The surface we are looking at belongs to TFB5, a small subunit of the transcription and DNA repair factor TFIIH, from Dikarya. It consists of an exposed strand, a helix running beside it and a neighbouring patch of sheet, and our binder, a nanobody, covers it mainly with CDR3.

Target: MPKAQKGALLQCDPPQMAMVRKIDRESGHAYILEEIDDRTCLVKENKVEEIKAKVKELMDAAMGMDEDDNDDKDSDLD

Starting nanobody: QVQLVESGGGLVQPGGSLRLSCAASGSIFSGDVRGWYRQAPGKQRELVAHILSDTDAKYADSVKGRFTISRDNAKNTVYLQMNSLKPEDTAVYYCNEFLREGPDSDGLRIYRAASWGQGTQVTVSS

Here is the predicted structure of the unmutated complex.
């Protein structure tokens, strides 16, 4: 019996898939077991929650950049 | 306790046809992704077909036009109709299923593997 892969199937739109692929590349391929198409991949079952957290972090960063000046280094209006 | 049982494999001549069946026992499937994978000696496991819904099936390029995945909800069974078989289709064919896990998270839809079958051998002899 060949070595069966244990994994979770992740389906999303291409923008989120690009984030998942980026996370995987930067980790040294720690997350993705198989890329199926531009909306579907198989990921390590025990990494699902980590992938969710990292995608949320990337989405929050992308959405928050326009409105978040808290970390500022120059924009002090007072 | 979900158990998947593949059947329908065997020896067939090039150009022949086989229909593989994957019967599931135990829990009722809802929203499931079901699929067929295969592994030939000395090769990596590869996707053959998925059926994501009654209207959404995906196939590997090497089998498009020759293989058809379908499901029979009354029998809780998924089929792979294989026509125009070639020697390169020789492999152990595995079925699996993935169950949807909770609501989407940041646009990510997660399905977890519930089961894999033991596999059925298909040999296309020349």
């Amino acid at each position: 019996m060949p070595k069966a892969q244990k994994g979770a199937l992740l389906q999303c739109d291409p923008p989120q898939m690009a984030m998942v692929r980026k996370i995987d590349r930067e980790s040294g391929h720690a997350y993705i077991l198989e890329e199926i198409d531009d909306r579907t991949c198989l990921v390590k079952e025990n990494k699902v929650e980590e992938i969710k957290a990292k995608v949320k972090e990337l989405m929050d960063a992308a959405m928050g950049m326009d409105e978040d000046d808290n970390d500022d280094k120059d924009s002090d209006l007072d | 306790q979900v158990q998947l049982v593949e059947s329908g494999g065997g020896l067939v001549q090039p150009g022949g046809s086989l229909r593989l069946s994957c019967a599931a026992s135990g829990s009722i499937f809802s929203g499931d992704v079901r699929g067929w994978y295969r592994q030939a000696p000395g090769k990596q496991r590869e996707l053959v077909a998925h059926i994501l819904s009654d209207t959404d099936a995906k196939y590997a390029d090497s089998v498009k036009g020759r293989f058809t995945i379908s499901r029979d909800n009354a029998k809780n069974t998924v089929y792979l109709q294989m026509n125009s078989l070639k020697p390169e289709d020789t492999a152990v064919y595995y079925c699996n299923e993935f169950l949807r896990e909770g609501p989407d998270s940041d646009g990510l839809r997660i399905y977890r593997a519930a089961s894999w079958g033991q596999g059925t051998q298909v040999t296309v002899s020349s």

Numbering is sequential along each chain, without an antibody scheme. All structures and binding effects here are predicted by a model, and none is an experimental result.

At the start, binder R109 and Y111 form backbone hydrogen bonds with Q11 and L9 of the target strand, while binder L108 and I110 reach the helix. Each trial is compared with the baseline, the best design so far.

## Trial 1

D106F+I110Q comes out far behind in the prediction. In CDR3, D106 lies against target K56 and M59, and I110 against target L10 and V48. The variant cannot be placed reliably. A polar amide probably suits those hydrophobic neighbours poorly, though D106F may contribute.

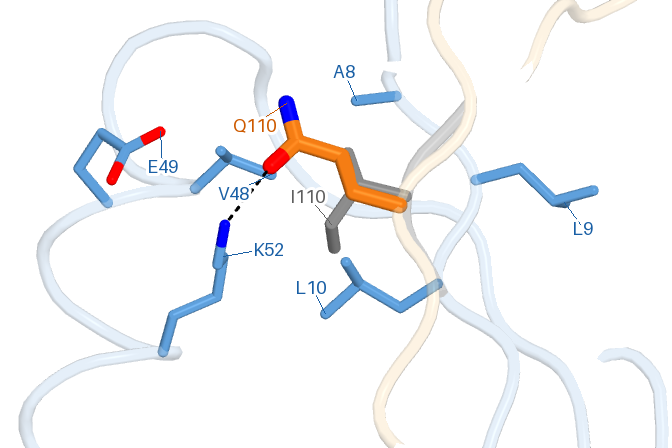
I110Q near target L10, V48 and K52, with the old side chain gray, the new one orange and target residues blue. Each close-up shows one of several predicted models, with close polar atoms joined by dashes; the discussion ignores those that don't recur across predictions.

## Trial 2

L52V+I110V+Y111T is predicted to be strongly deleterious. Binder L52, in CDR2, only grazes target Q11, but I110 and Y111 lie directly on the target strand. All three side chains shrink, and no dependable binding mode emerges. Lost packing along the strand is a plausible cause.

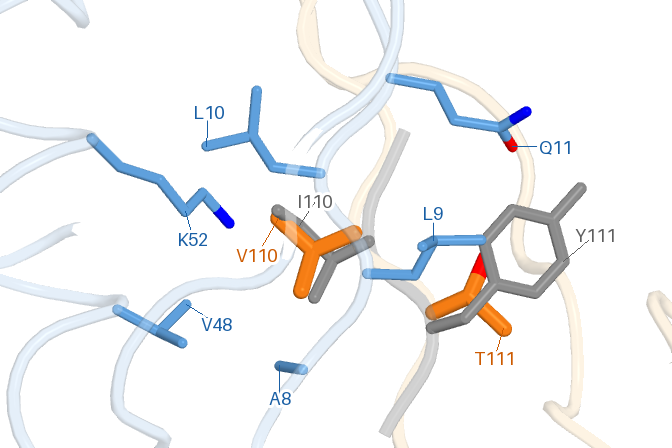
I110V and Y111T with target L9, L10, Q11 and V48.

## Trial 3

V33M+L52F+R109W+R112H comes out behind in the prediction. Binder R112 forms a salt bridge with target E49, bonds to the backbone of E45 and rests on V48; histidine merely brushes target A8. In CDR1, M33 loosens valine's contact with target L9. Binder F52 finds no lasting partner, and W109 keeps only the backbone bond to target Q11. Losing a positive charge beside acidic residues may matter.

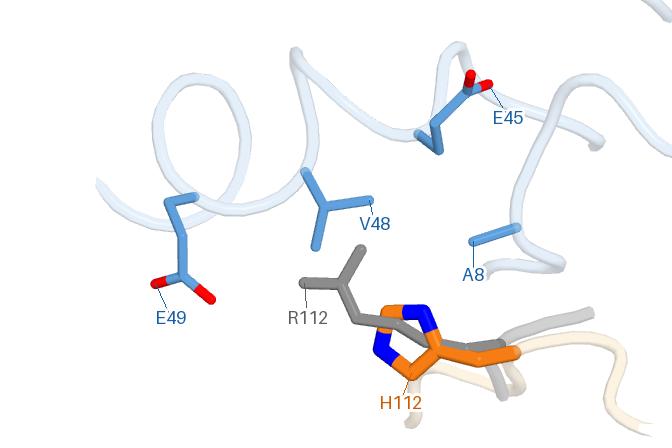
R112H with target A8, E45, V48 and E49.

## Trial 4

K58F+S105A+I110L+R112L is predicted to be deleterious. Binder L110 keeps isoleucine's contacts and adds target K52, from which A105 withdraws. Binder F58, in CDR2, loses lysine's salt bridge to target D37, and L112 trades target E45, V48 and E49 for A8. Hydrophobic groups seem poor partners for these carboxylates.

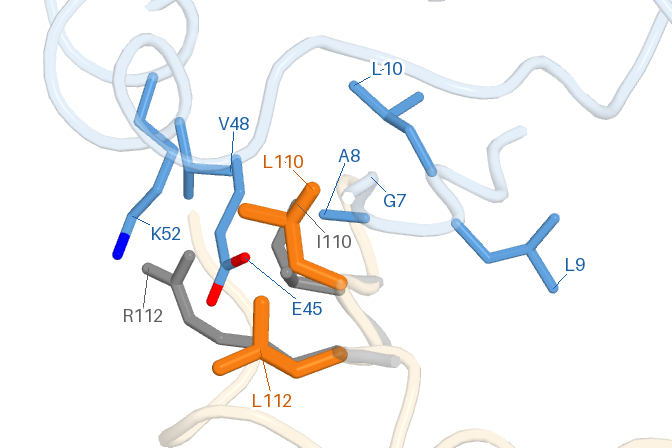
I110L and R112L with target A8, L10, E45, V48 and K52.

## Trial 5

L52F+K58N+E101D comes out ahead in the prediction and becomes the baseline. Binder F52 now settles onto target L9 and Q11, which it does not do in trial 3. Binder N58 replaces the salt bridge with hydrogen bonds to target D37 and T40. In CDR3, the shorter D101 no longer sits near the like charge of target E49. Better packing and less repulsion could both help.

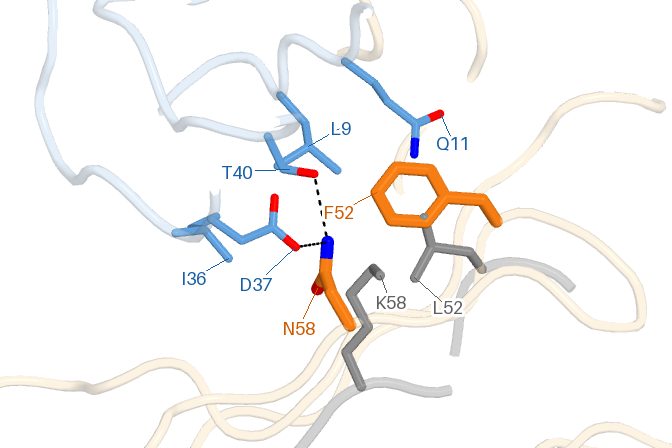
K58N and L52F with target L9, Q11, D37 and T40.

## Trial 6

F52E+R109K+Y111D is predicted to be highly deleterious. Binder F52 and Y111 both cover target L9, while R109 lies along target Q11. The model finds no convincing placement for the variant, perhaps because carboxylates replace both rings over a leucine.

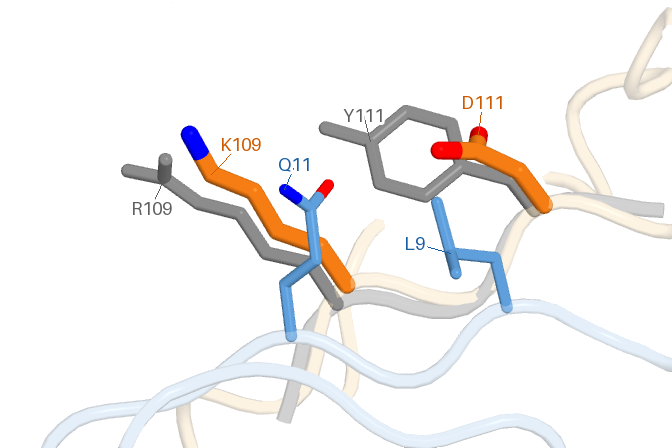
R109K and Y111D with target L9 and Q11.

## Trial 7

With S105T+D106G+R109P, the design comes out behind in the prediction. Binder T105 eases off target K52, and G106 gives up target K56 and M59. Binder P109 keeps a backbone bond to target Q11 but loses arginine's packing there. Proline lacks a backbone NH and restricts the chain, which may suit strand pairing poorly.

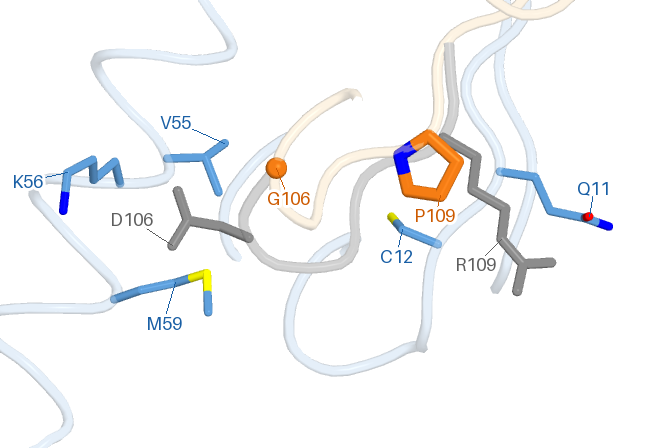
R109P and D106G with target Q11, K56 and M59.

## Trial 8

F98W+S105V is predicted to be beneficial, and both CDR3 mutations join the baseline. Binder F98 contacts target L9 and L42; tryptophan keeps these and also reaches Q5 and A8. Binder V105 lets go of target K52. The broader ring is the likelier source of the gain, although it is not tested alone.

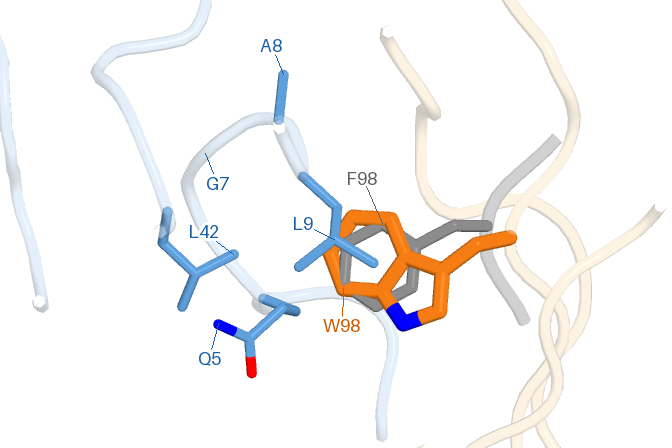
F98W with target Q5, A8, L9 and L42.

## Trial 9

L108M+R109P comes out well behind in the prediction. Binder L108 nestles among target C12, Q16, K52 and V55. Methionine keeps Q16 and V55 and gains L10, but drops C12 and K52. Binder P109 retains the backbone bond and packing with target Q11 while losing arginine's additional hydrogen bond. A poorer fit at 108, a constrained backbone, or both could be responsible.

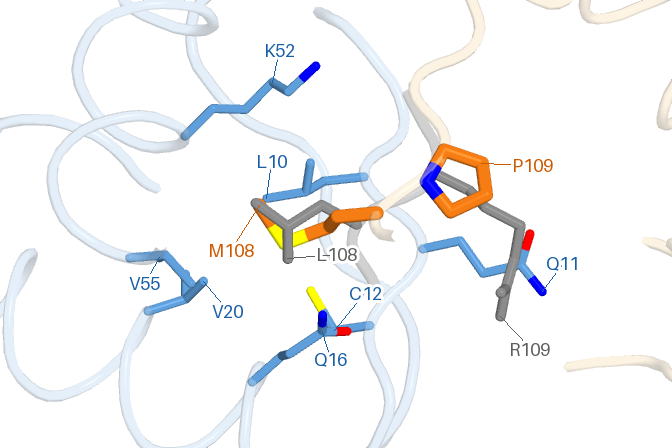
L108M and R109P with target L10, Q11, C12, Q16, K52 and V55.

## Trial 10

D56S+G102P+D106G+A113I comes out ahead in the prediction, so all four are carried forward. Binder S56, in CDR2, forfeits a salt bridge with target R39. Binder G106 leaves target K56 and only skims Q16 and M59, and N58 loses its hydrogen bonds. Binder positions 102 and 113 have no persistent contact before or after. The contacts do not explain the gain; proline might help organize CDR3.

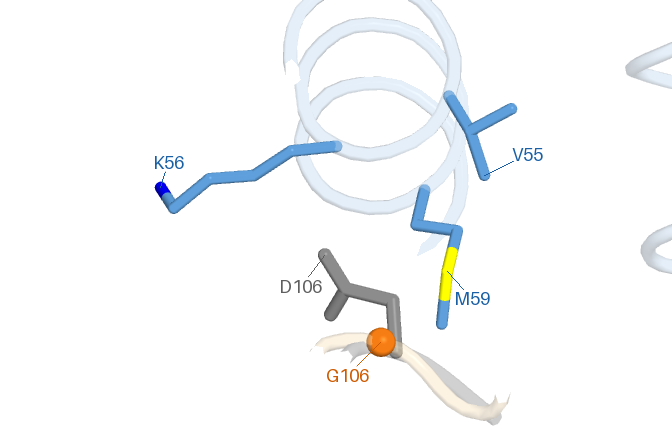
D106G with target V55, K56 and M59.

## Trial 11

For R109E+Y111V, the predicted effect is strongly deleterious. Both binder positions keep their backbone bonds, but E109 no longer rests against target Q11, nor V111 against target L9. Backbone pairing alone appears insufficient without side chains covering the strand.

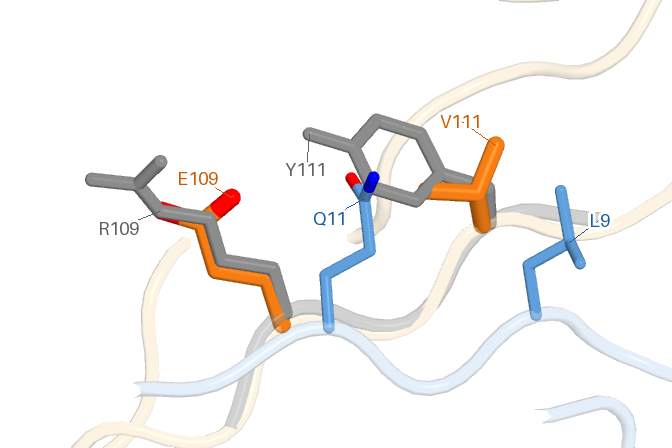
R109E and Y111V with target L9 and Q11.

## Trial 12

L108F+I110L comes out behind in the prediction. Binder F108 keeps target L10, C12, Q16 and V55 but loses K52, while L110 has the same partners as isoleucine. Between them, binder R109 stops packing against target Q11. Both replacements are hydrophobic, so shape seems to matter here too.

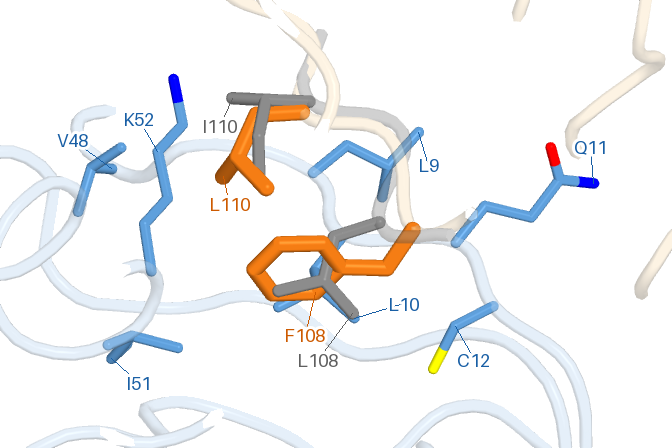
L108F and I110L with target L10, Q11, C12, V48 and K52.

## Trial 13

D32N+W98Y+R109Y+I110T is predicted to be deleterious. Binder position 32, in CDR1, stays clear of the target. Binder Y98 keeps target L9 but loses A8 and L42, and Y109 holds target Q11 only through the backbone. Binder T110 retains its neighbours and hydrogen-bonds to target K52, as do D101 and P103. These polar gains apparently fail to repay the lost packing.

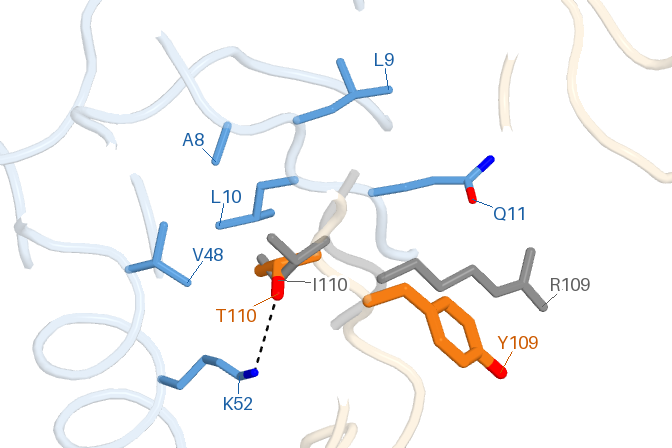
I110T and R109Y with target L10, Q11, V48 and K52.

## Trial 14

W98I+G107Y+L108V+Y111W comes out far behind in the prediction, and the nanobody shifts on the target. Binder Y107 gains contacts with target K56, M59 and D60, and W111 adds a hydrogen bond to target Q11. However, binder I98 scarcely reaches target L9, and V108 loses target Q16, K52 and V55. New contacts at the rim seem unable to offset an underfilled centre.

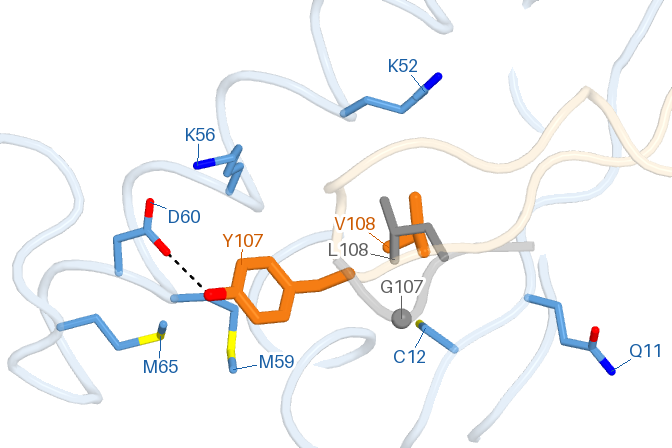
L108V and G107Y with target C12, K52, K56, M59 and D60.

## Trial 15

G106F+R109T is predicted to be neutral, and the baseline stays. Binder F106 lies against target M59 and makes a backbone hydrogen bond with target Q16, where glycine only skims both. Binder T109 keeps the backbone bond to target Q11 without arginine's packing. The effects may cancel, or both may be small.

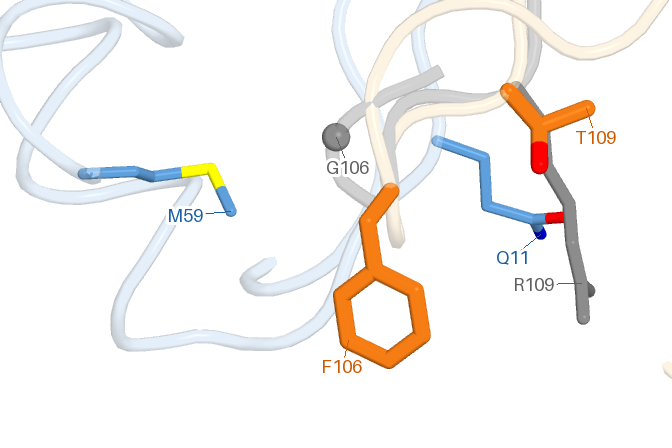
R109T and G106F with target Q11 and M59.

## Trial 16

L108N+I110L+R112P is predicted to be severely deleterious. In the baseline, binder L108 and I110 fill the space between target L10 and the helix, and R112 forms a salt bridge with target E45. The variant has no trustworthy placement. A polar group in that space, the lost charge and a proline beside the paired strand are all possible causes.

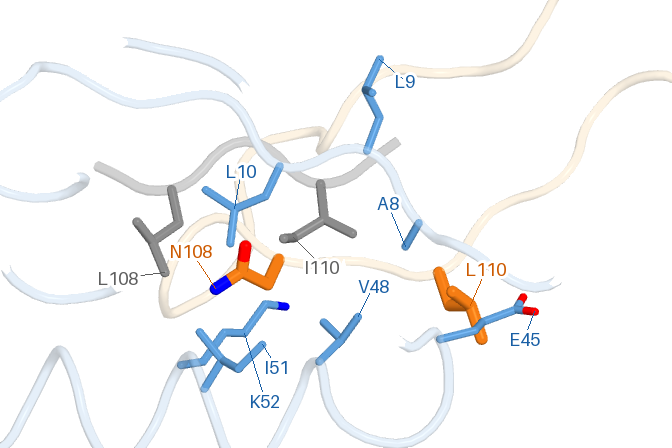
I110L and L108N, laid onto the baseline's pose, with target L10, V48, I51 and K52.

## The resulting design

The best design is that of trial 10, which comes out far ahead of the start in the prediction, with a confidently modelled interface. It carries L52F+D56S+K58N+F98W+E101D+G102P+S105V+D106G+A113I.

Final nanobody: QVQLVESGGGLVQPGGSLRLSCAASGSIFSGDVRGWYRQAPGKQRELVAHIFSDTSANYADSVKGRFTISRDNAKNTVYLQMNSLKPEDTAVYYCNEWLRDPPDVGGLRIYRIASWGQGTQVTVSS

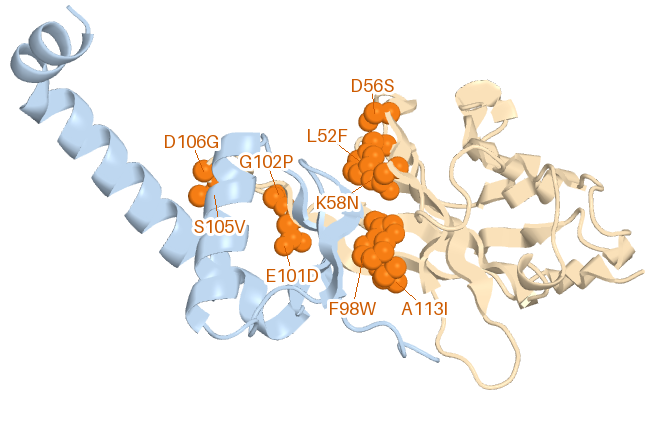
The whole final complex, with the target pale blue, the binder pale orange and side chains that differ from the start as orange spheres.

So what does this target want? The predictions favor a CDR3 that pairs with target L9 and Q11 through the backbones of binder 111 and 109. They favor leucine at binder 108 and isoleucine at 110, filling the hydrophobic space around target L10, V48 and V55. They also favor aromatic cover over target L9 from binder F52, W98 and Y111, and arginine at binder 112 near target E45 and E49. At the edge, binder L47 and N58 rest on target I36.

Binder 106 appears more tolerant, and 109 can take threonine, at least alongside F106. The predictions argue against polar or reshaped side chains at 108 and 110, smaller ones at 98, replacing Y111, and proline at 109 or 112. Because every trial combines mutations, each of these preferences remains an inference.